The starting design is an 82-residue helical minibinder that rests its third and fourth helices against a mostly helical face of its target, the cellobiose-specific IIA component of a Bacillota phosphotransferase system (PTS).

Target sequence: MDGQSSLEVAMQLIMYGGEAKSCALEAITAAKKQEFNEATEKLSQAQAALLEAHHAQMDMLAREARGEKNEINLFMIHGQDHLMTSIAFVDLAKEIVALYQKIEK

Starting binder: MTDEEAEEAIRLAGSDDPADRDRALELLLEDTVLVEDPRDRFLNVAAASSLLFAVGTGDPADMERAAEIYKGLVRLFRRRRQ

Computed backbone of the complex, before any changes:
Amino acid sequence: MDGQSSLEVAMQLIMYGGEAKSCALEAITAAKKQEFNEATEKLSQAQAALLEAHHAQMDMLAREARGEKNEINLFMIHGQDHLMTSIAFVDLAKEIVALYQKIEK
Amino acid sequence: MTDEEAEEAIRLAGSDDPADRDRALELLLEDTVLVEDPRDRFLNVAAASSLLFAVGTGDPADMERAAEIYKGLVRLFRRRRQ
Repeated sequence: MDGQSSLEVAMQLIMYGGEAKSCALEAITAAKKQEFNEATEKLSQAQAALLEAHHAQMDMLAREARGEKNEINLFMIHGQDHLMTSIAFVDLAKEIVALYQKIEK
Repeated sequence: MTDEEAEEAIRLAGSDDPADRDRALELLLEDTVLVEDPRDRFLNVAAASSLLFAVGTGDPADMERAAEIYKGLVRLFRRRRQ
């Protein structure tokens, strides 16, 4: 029962992490074209995706803290890796967009 | 990690002072090393990372929830180490 919940969390981490990276790349592309409103919007979409993954992880951790035993397997570990790398990628994308804004004005 | 150390780490993580946040990270990392079971260690790291992410959101409710989850896991893992 809880094993499917853990698989769903891992899939959410991978899916939302991927979405965040994709939006961050689009933000950088928009910044290169001096489309800074679009860049800012894409960064907001990237952050919203990270929030979805974060909440899914917290929901699982809350169940574990209450004594429910979640299945932890290589898919979950891989999902965590995706979330962490996506967080770092989005943070760097924010700095890259800010850099383009600064050198253009 | 003791309950007092966990509460101190959580308080420091939520501080506006970068030195306090650095100290919080040290406490969280030290605790991770003490968790011997690989499954529990993974969960401990995940909870610490969620706490640090919650600080970055700037949402006090998100921070409070992450802190309660972290404290719950610390207590659970301490019982298992008996």

All structures and binding effects described here are computed, and none comes from an experiment.

On binder helix 3, R39 forms a salt bridge with target E64, F42 nestles among target I72, M76, I77 and Q80, and F53 covers target L50, L51, H54 and I87. On helix 4, D62 hydrogen-bonds to target H54, R65 pairs with target D59, and I69 and L73 gather around target L61. Each mutant carries changes to the binder and is compared with the parent sequence, the best design up to that point.

## Mutant 1: positions 42 and 49

F42→Y/S49→A is predicted to impair binding severely, and no reliable complex emerges. Tyrosine adds a hydroxyl to a ring in largely nonpolar surroundings, while alanine cannot keep serine's hydrogen bond to target Q80. Either could be responsible.

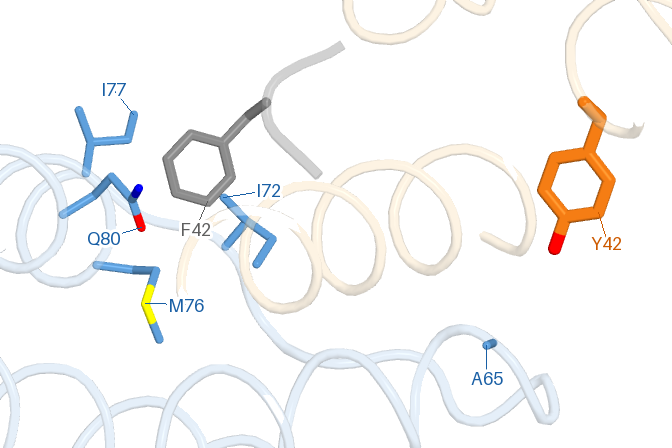
F42→Y laid onto the parent's pose near target I72, M76, I77 and Q80, with the old side chain gray, the new one orange and target residues blue. Only one of the repeated predictions is pictured each time, with dashes for its possible hydrogen bonds; the description keeps to bonds found in a majority of the models.

## Mutant 2: positions 39 and 62

R39→E/D62→A is a far poorer predicted binder, with no dependable placement on the target. Glutamate probably turns the attraction to target E64 into repulsion, but alanine also gives up the hydrogen bond to target H54, so the costs cannot be separated.

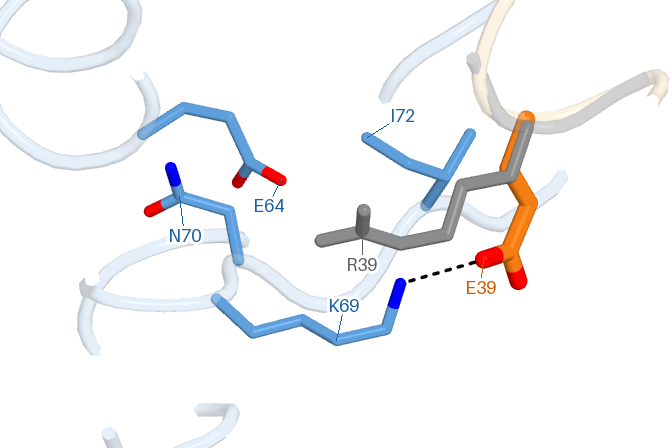
R39→E beside target E64, K69, N70 and I72.

## Mutant 3: positions 39 and 47

R39→Y/A47→L is expected to reduce affinity sharply, and its binding geometry is uncertain. Besides pairing with target E64, R39 lies along target K69 and I72 and hydrogen-bonds to the backbone of N70. A neutral ring seems unlikely to do all this. Leucine may also crowd target L61, which A47 only grazes.

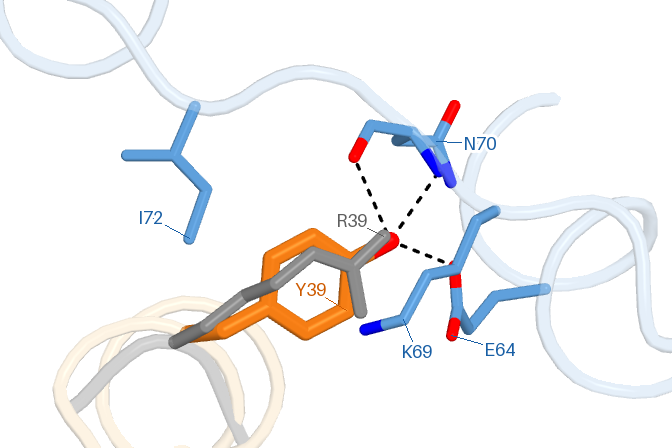
R39→Y with target E64, K69, N70 and I72.

## Mutant 4: positions 49 and 56

S49→H/G56→K is predicted to improve binding. Where glycine makes no lasting contact, K56 forms a salt bridge with target D91. H49 stays against target M84 but lacks serine's hydrogen bond to Q80. The binder also loses hydrogen bonds from A46 and S50 to target Q57, and the contact of L43 with target I72. The new charge pair plausibly outweighs these losses, though histidine may contribute. This mutant becomes the parent sequence.

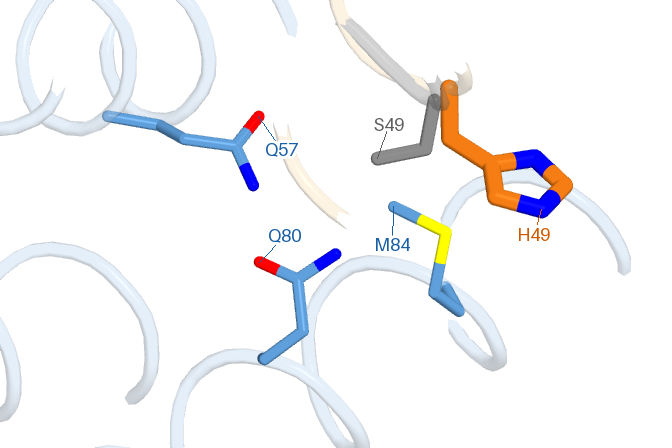
S49→H near target Q57, Q80 and M84.

## Mutant 5: positions 50 and 62

S50→Q/D62→F yields a poorer predicted binder. Glutamine reaches farther than serine and hydrogen-bonds to target H54 and Q57. Phenylalanine trades aspartate's hydrogen bond for packing against target L51, H54, H55 and M58, while binder F53 loses touch with target I87. The added contacts may come at the price of disturbing an existing fit.

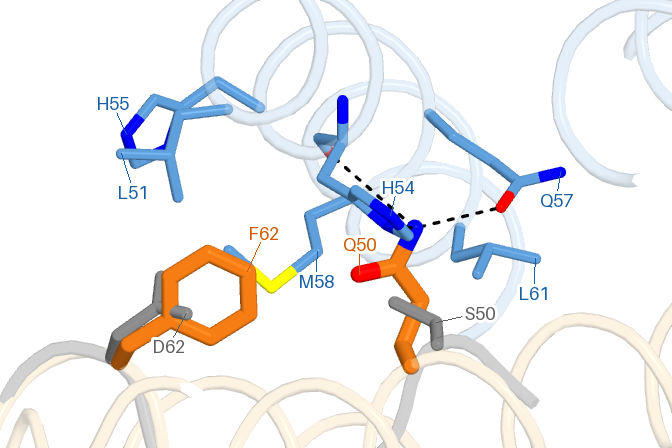
S50→Q/D62→F among target L51, H54, H55, Q57 and M58.

## Mutant 6: positions 47 and 65

With A47→L/R65→M, the expected affinity is greatly reduced, and the binder cannot be placed with confidence. Methionine might preserve arginine's packing against target M58, but not its salt bridge with D59. Leucine at binder position 47 again accompanies a large loss, again alongside the removal of an arginine, so its own effect is unclear.

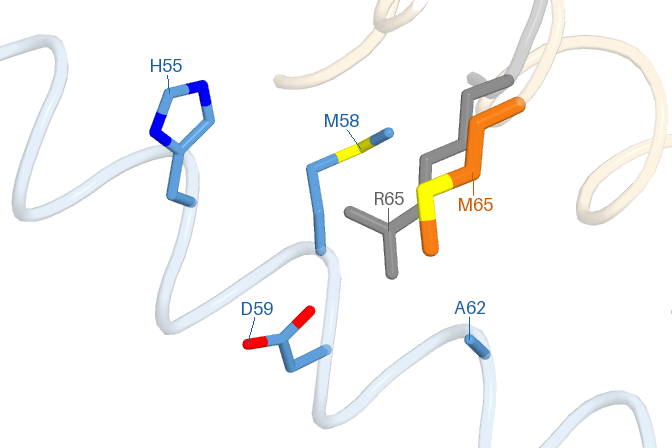
R65→M near target H55, M58, D59 and A62.

## Mutant 7: positions 43 and 50

L43→R/S50→Y is predicted to impair binding greatly. L43 lies against target M60 and E64; the arginine instead forms a salt bridge with E64 and touches target L61 and I72. Bulky Y50 presses on target H54, H55 and M58. The binder shifts, and its R39 loses target E64, K69 and N70, suggesting that the new contacts displace a more valuable arrangement.

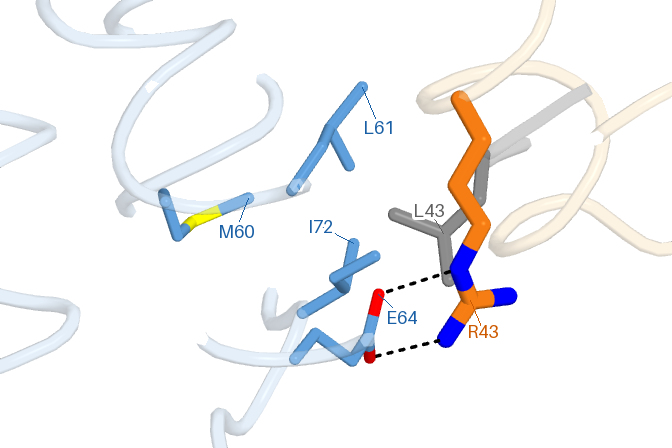
L43→R with target M60, L61, E64 and I72.

## Mutant 8: positions 33 and 62

V33→E/D62→N is expected to enhance affinity. The contacts do not explain why: position 33, on binder helix 2, has no steady target partner before or after, and N62 only brushes target H54, to which aspartate hydrogen-bonds. Both changes pass into the parent sequence.

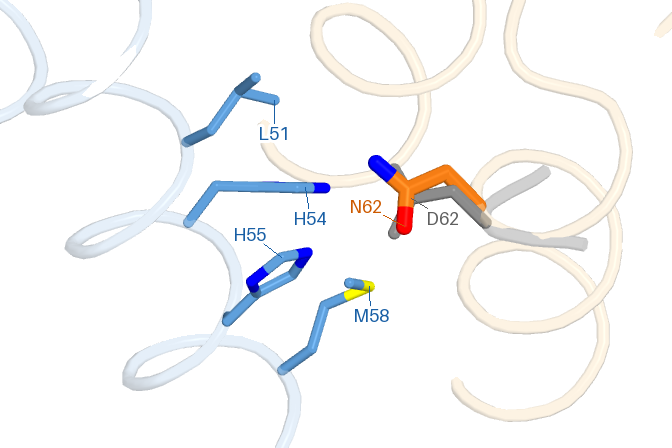
D62→N beside target L51, H54, H55 and M58.

## Mutant 9: positions 50 and 53

S50→T/F53→Y leaves predicted binding about the same. In this parent S50 hydrogen-bonds to target Q57, whereas threonine, with its extra methyl, leans on target M58 and L61. Tyrosine keeps the ring against target H54 and I87 and hydrogen-bonds to Q47, but loses L50 and L51. These trades may cancel, and neither change is kept.

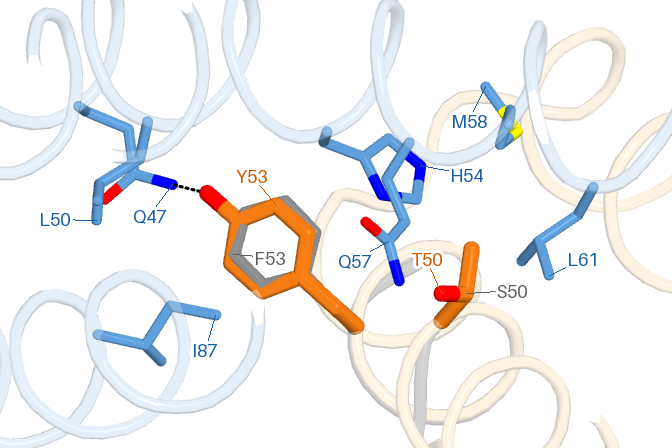
S50→T/F53→Y among target Q47, H54, Q57, M58, L61 and I87.

## Mutant 10: positions 25, 31, 52 and 72

L25→A/D31→Q/L52→A/G72→A is a better predicted binder. Binder positions 25, 31 and 52 make no sustained target contact, and position 72 only skims target A65 either way. Elsewhere, binder F42 gains target M60 and binder A46 gains target L61. The benefit may be indirect, perhaps because alanine favors a helix more than glycine does, but no single change can be credited. All four are carried forward.

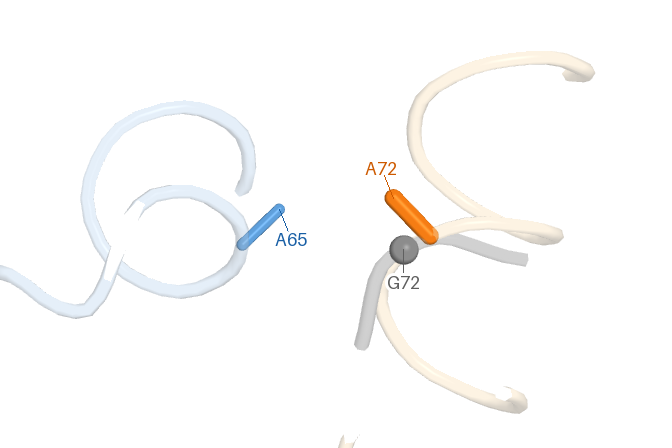
G72→A next to target A65.

## Mutant 11: positions 50 and 53

A large reduction in affinity is expected from S50→D/F53→A, for which no convincing complex is found. Alanine removes the ring that covers target L50, L51, H54 and I87. Aspartate replaces a lightly engaged serine with a charge near target M58 and L61, where shedding water could be costly.

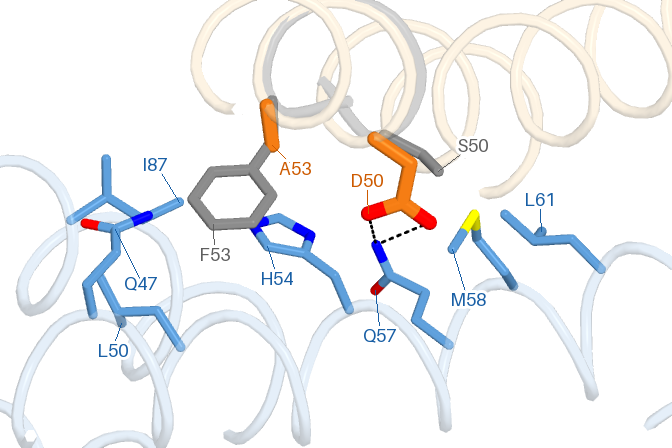
S50→D/F53→A with target L50, H54, M58, L61 and I87.

## Mutant 12: positions 62 and 65

N62→D/R65→K is predicted to impair binding. Here asparagine and aspartate both hydrogen-bond to target H54. Lysine keeps the salt bridge with target D59 but loses arginine's packing against M58, and new contacts with target Q57 and Q80 do not compensate. Charge alone may be insufficient at binder position 65, although undoing the earlier change at 62 could also matter.

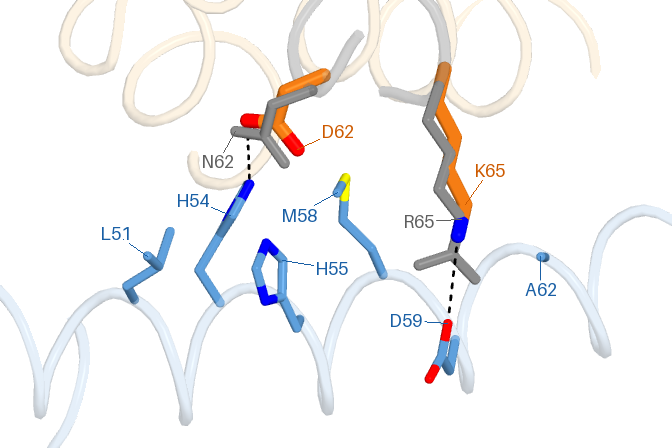
N62→D/R65→K near target H54, M58 and D59.

## Mutant 13: positions 39, 65, 69 and 73

R39→K/R65→N/I69→H/L73→H makes a much poorer predicted binder, with no trustworthy bound structure. Lysine lacks arginine's broad hydrogen-bonding group, and asparagine has no charge to offer target D59. The histidines bring polar rings to where aliphatic side chains cover target M58, L61, A62 and A65. Several losses probably add up.

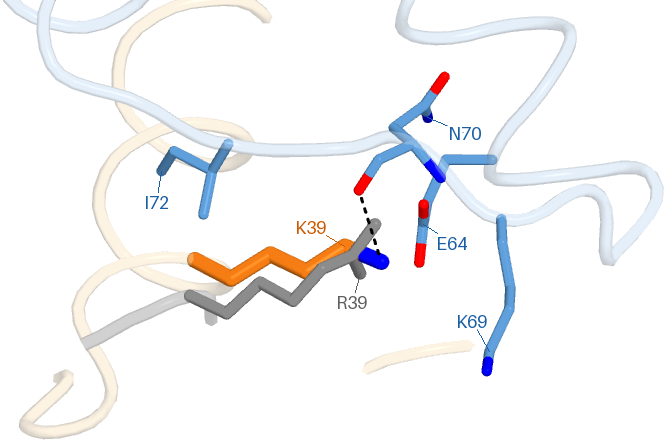
R39→K beside target E64, K69, N70 and I72.

## Mutant 14: positions 42 and 69

F42→H/I69→V is expected to reduce affinity steeply, and how it would dock is unresolved. Histidine is smaller and more polar than the phenylalanine lying among target M60, I72, M76 and I77. Valine offers one carbon fewer to target M58, L61 and A62. Both plausibly weaken hydrophobic packing.

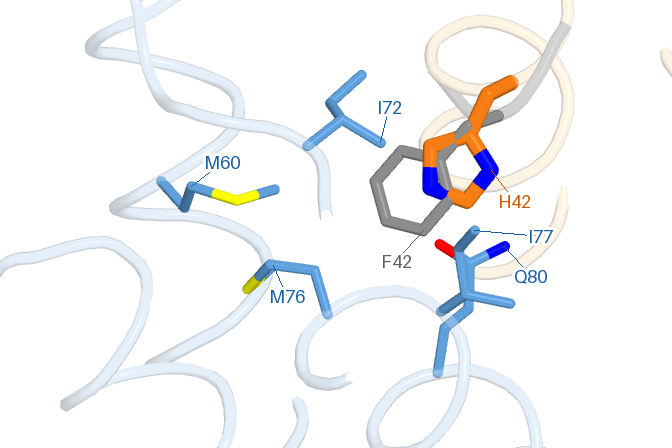
F42→H among target M60, I72, M76, I77 and Q80.

## Mutant 15: positions 56 and 80

K56→E/R80→N gives a poorer predicted binder. Asparagine removes a positive charge near target K69, which ought to help, but glutamate replaces the salt bridge to target D91 with neighboring negative charges. That reversal is the likelier cause, though packing also rearranges around target M60 and L61.

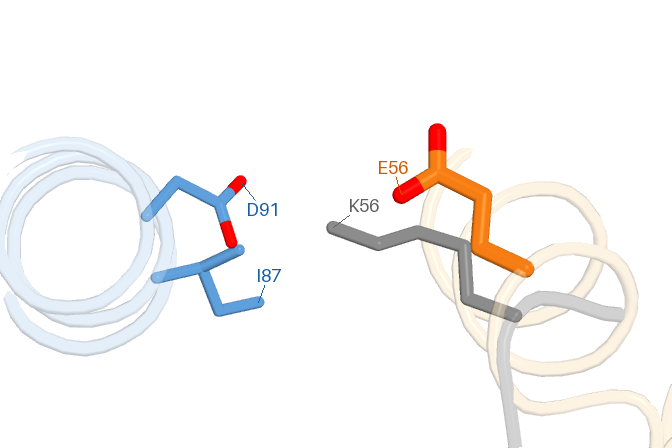
K56→E near target I87 and D91.

## Mutant 16: positions 42, 43, 73 and 80

F42→P/L43→I/L73→Y/R80→W is predicted to impair binding drastically, leaving no credible arrangement to inspect. Proline is a natural suspect, since it removes the ring facing target M76 and I77 and can distort binder helix 3. Altered branching near target E64 and large rings near target L61 and K69 may add to the cost.

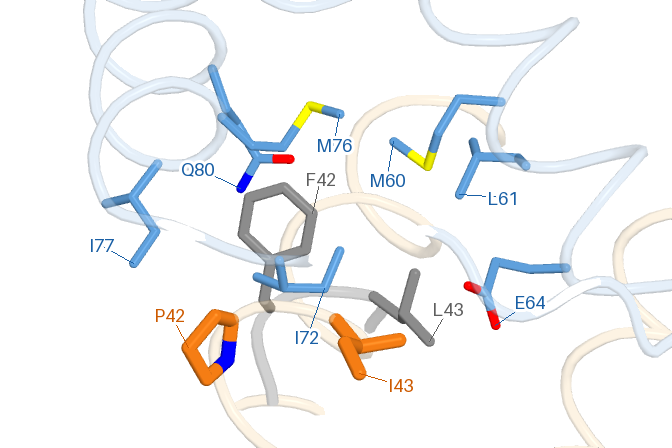
F42→P/L43→I laid onto the parent's pose near target M60, E64, I72, M76 and I77.

## Mutant 17: positions 45 and 49

V45→Y/H49→Y is expected to reduce affinity. Both parent residues touch target M84; Y49 still does, but Y45 finds no steady partner. Binder F42 and A46 lose target M60 and L61 respectively, and binder D40 approaches the like-charged target E64. The larger rings may unsettle the seating of helix 3.

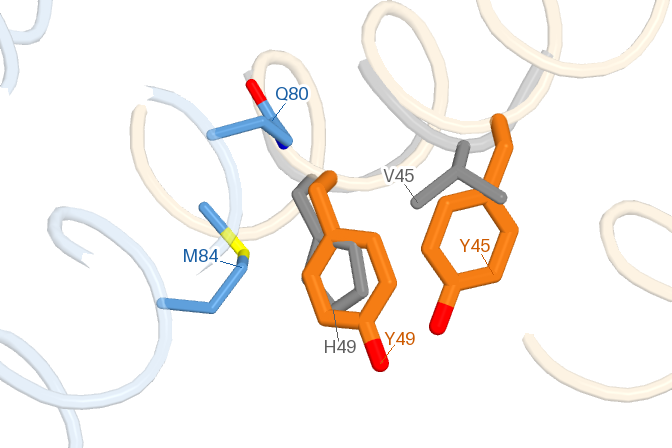
V45→Y/H49→Y beside target Q80 and M84.

## The resulting design and the target's preferences

The best design is mutant 10, a far better predicted binder than the starting design. It carries L25→A/D31→Q/V33→E/S49→H/L52→A/G56→K/D62→N/G72→A.

Final binder: MTDEEAEEAIRLAGSDDPADRDRAAELLLEQTELVEDPRDRFLNVAAAHSLAFAVKTGDPANMERAAEIYKALVRLFRRRRQ

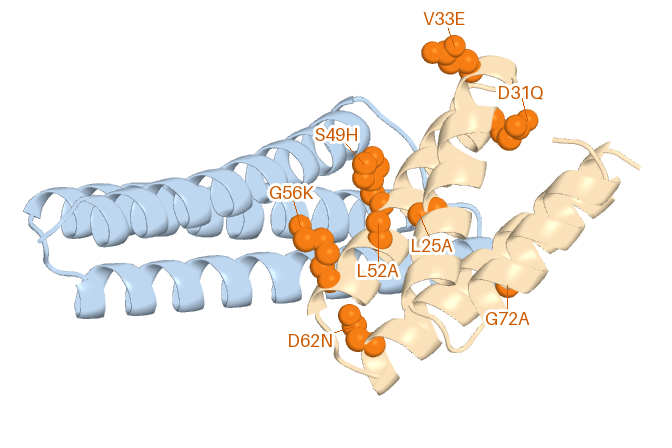
The final complex, with the target pale blue, the binder pale orange and side chains that differ from the start as orange spheres.

Because every mutant combines changes, preferences at single positions are inferences. The predictions favor a hydrophobic interface: phenylalanine at binder position 42 against target I72, M76 and I77, an aromatic ring at 53 against target H54 and I87, and aliphatic I69 and L73 over target L61. Binder V45 and H49 supply moderately sized partners for target M84.

Around this packing, the predictions favor positive side chains facing the target's acids, with binder R39, K56 and R65 meeting target E64, D91 and D59 respectively. Arginine appears to suit 39 and 65 because it packs as well as pairs. A small serine or threonine fits binder position 50, and asparagine at 62 suits target H54.

The changes to avoid, by these predictions, are those that remove or reverse the paired charges, replace F42, strip the ring from 53, or add much bulk at binder positions 45, 47 and 50. Extra contacts seem to offer little when they disturb the ones already in place.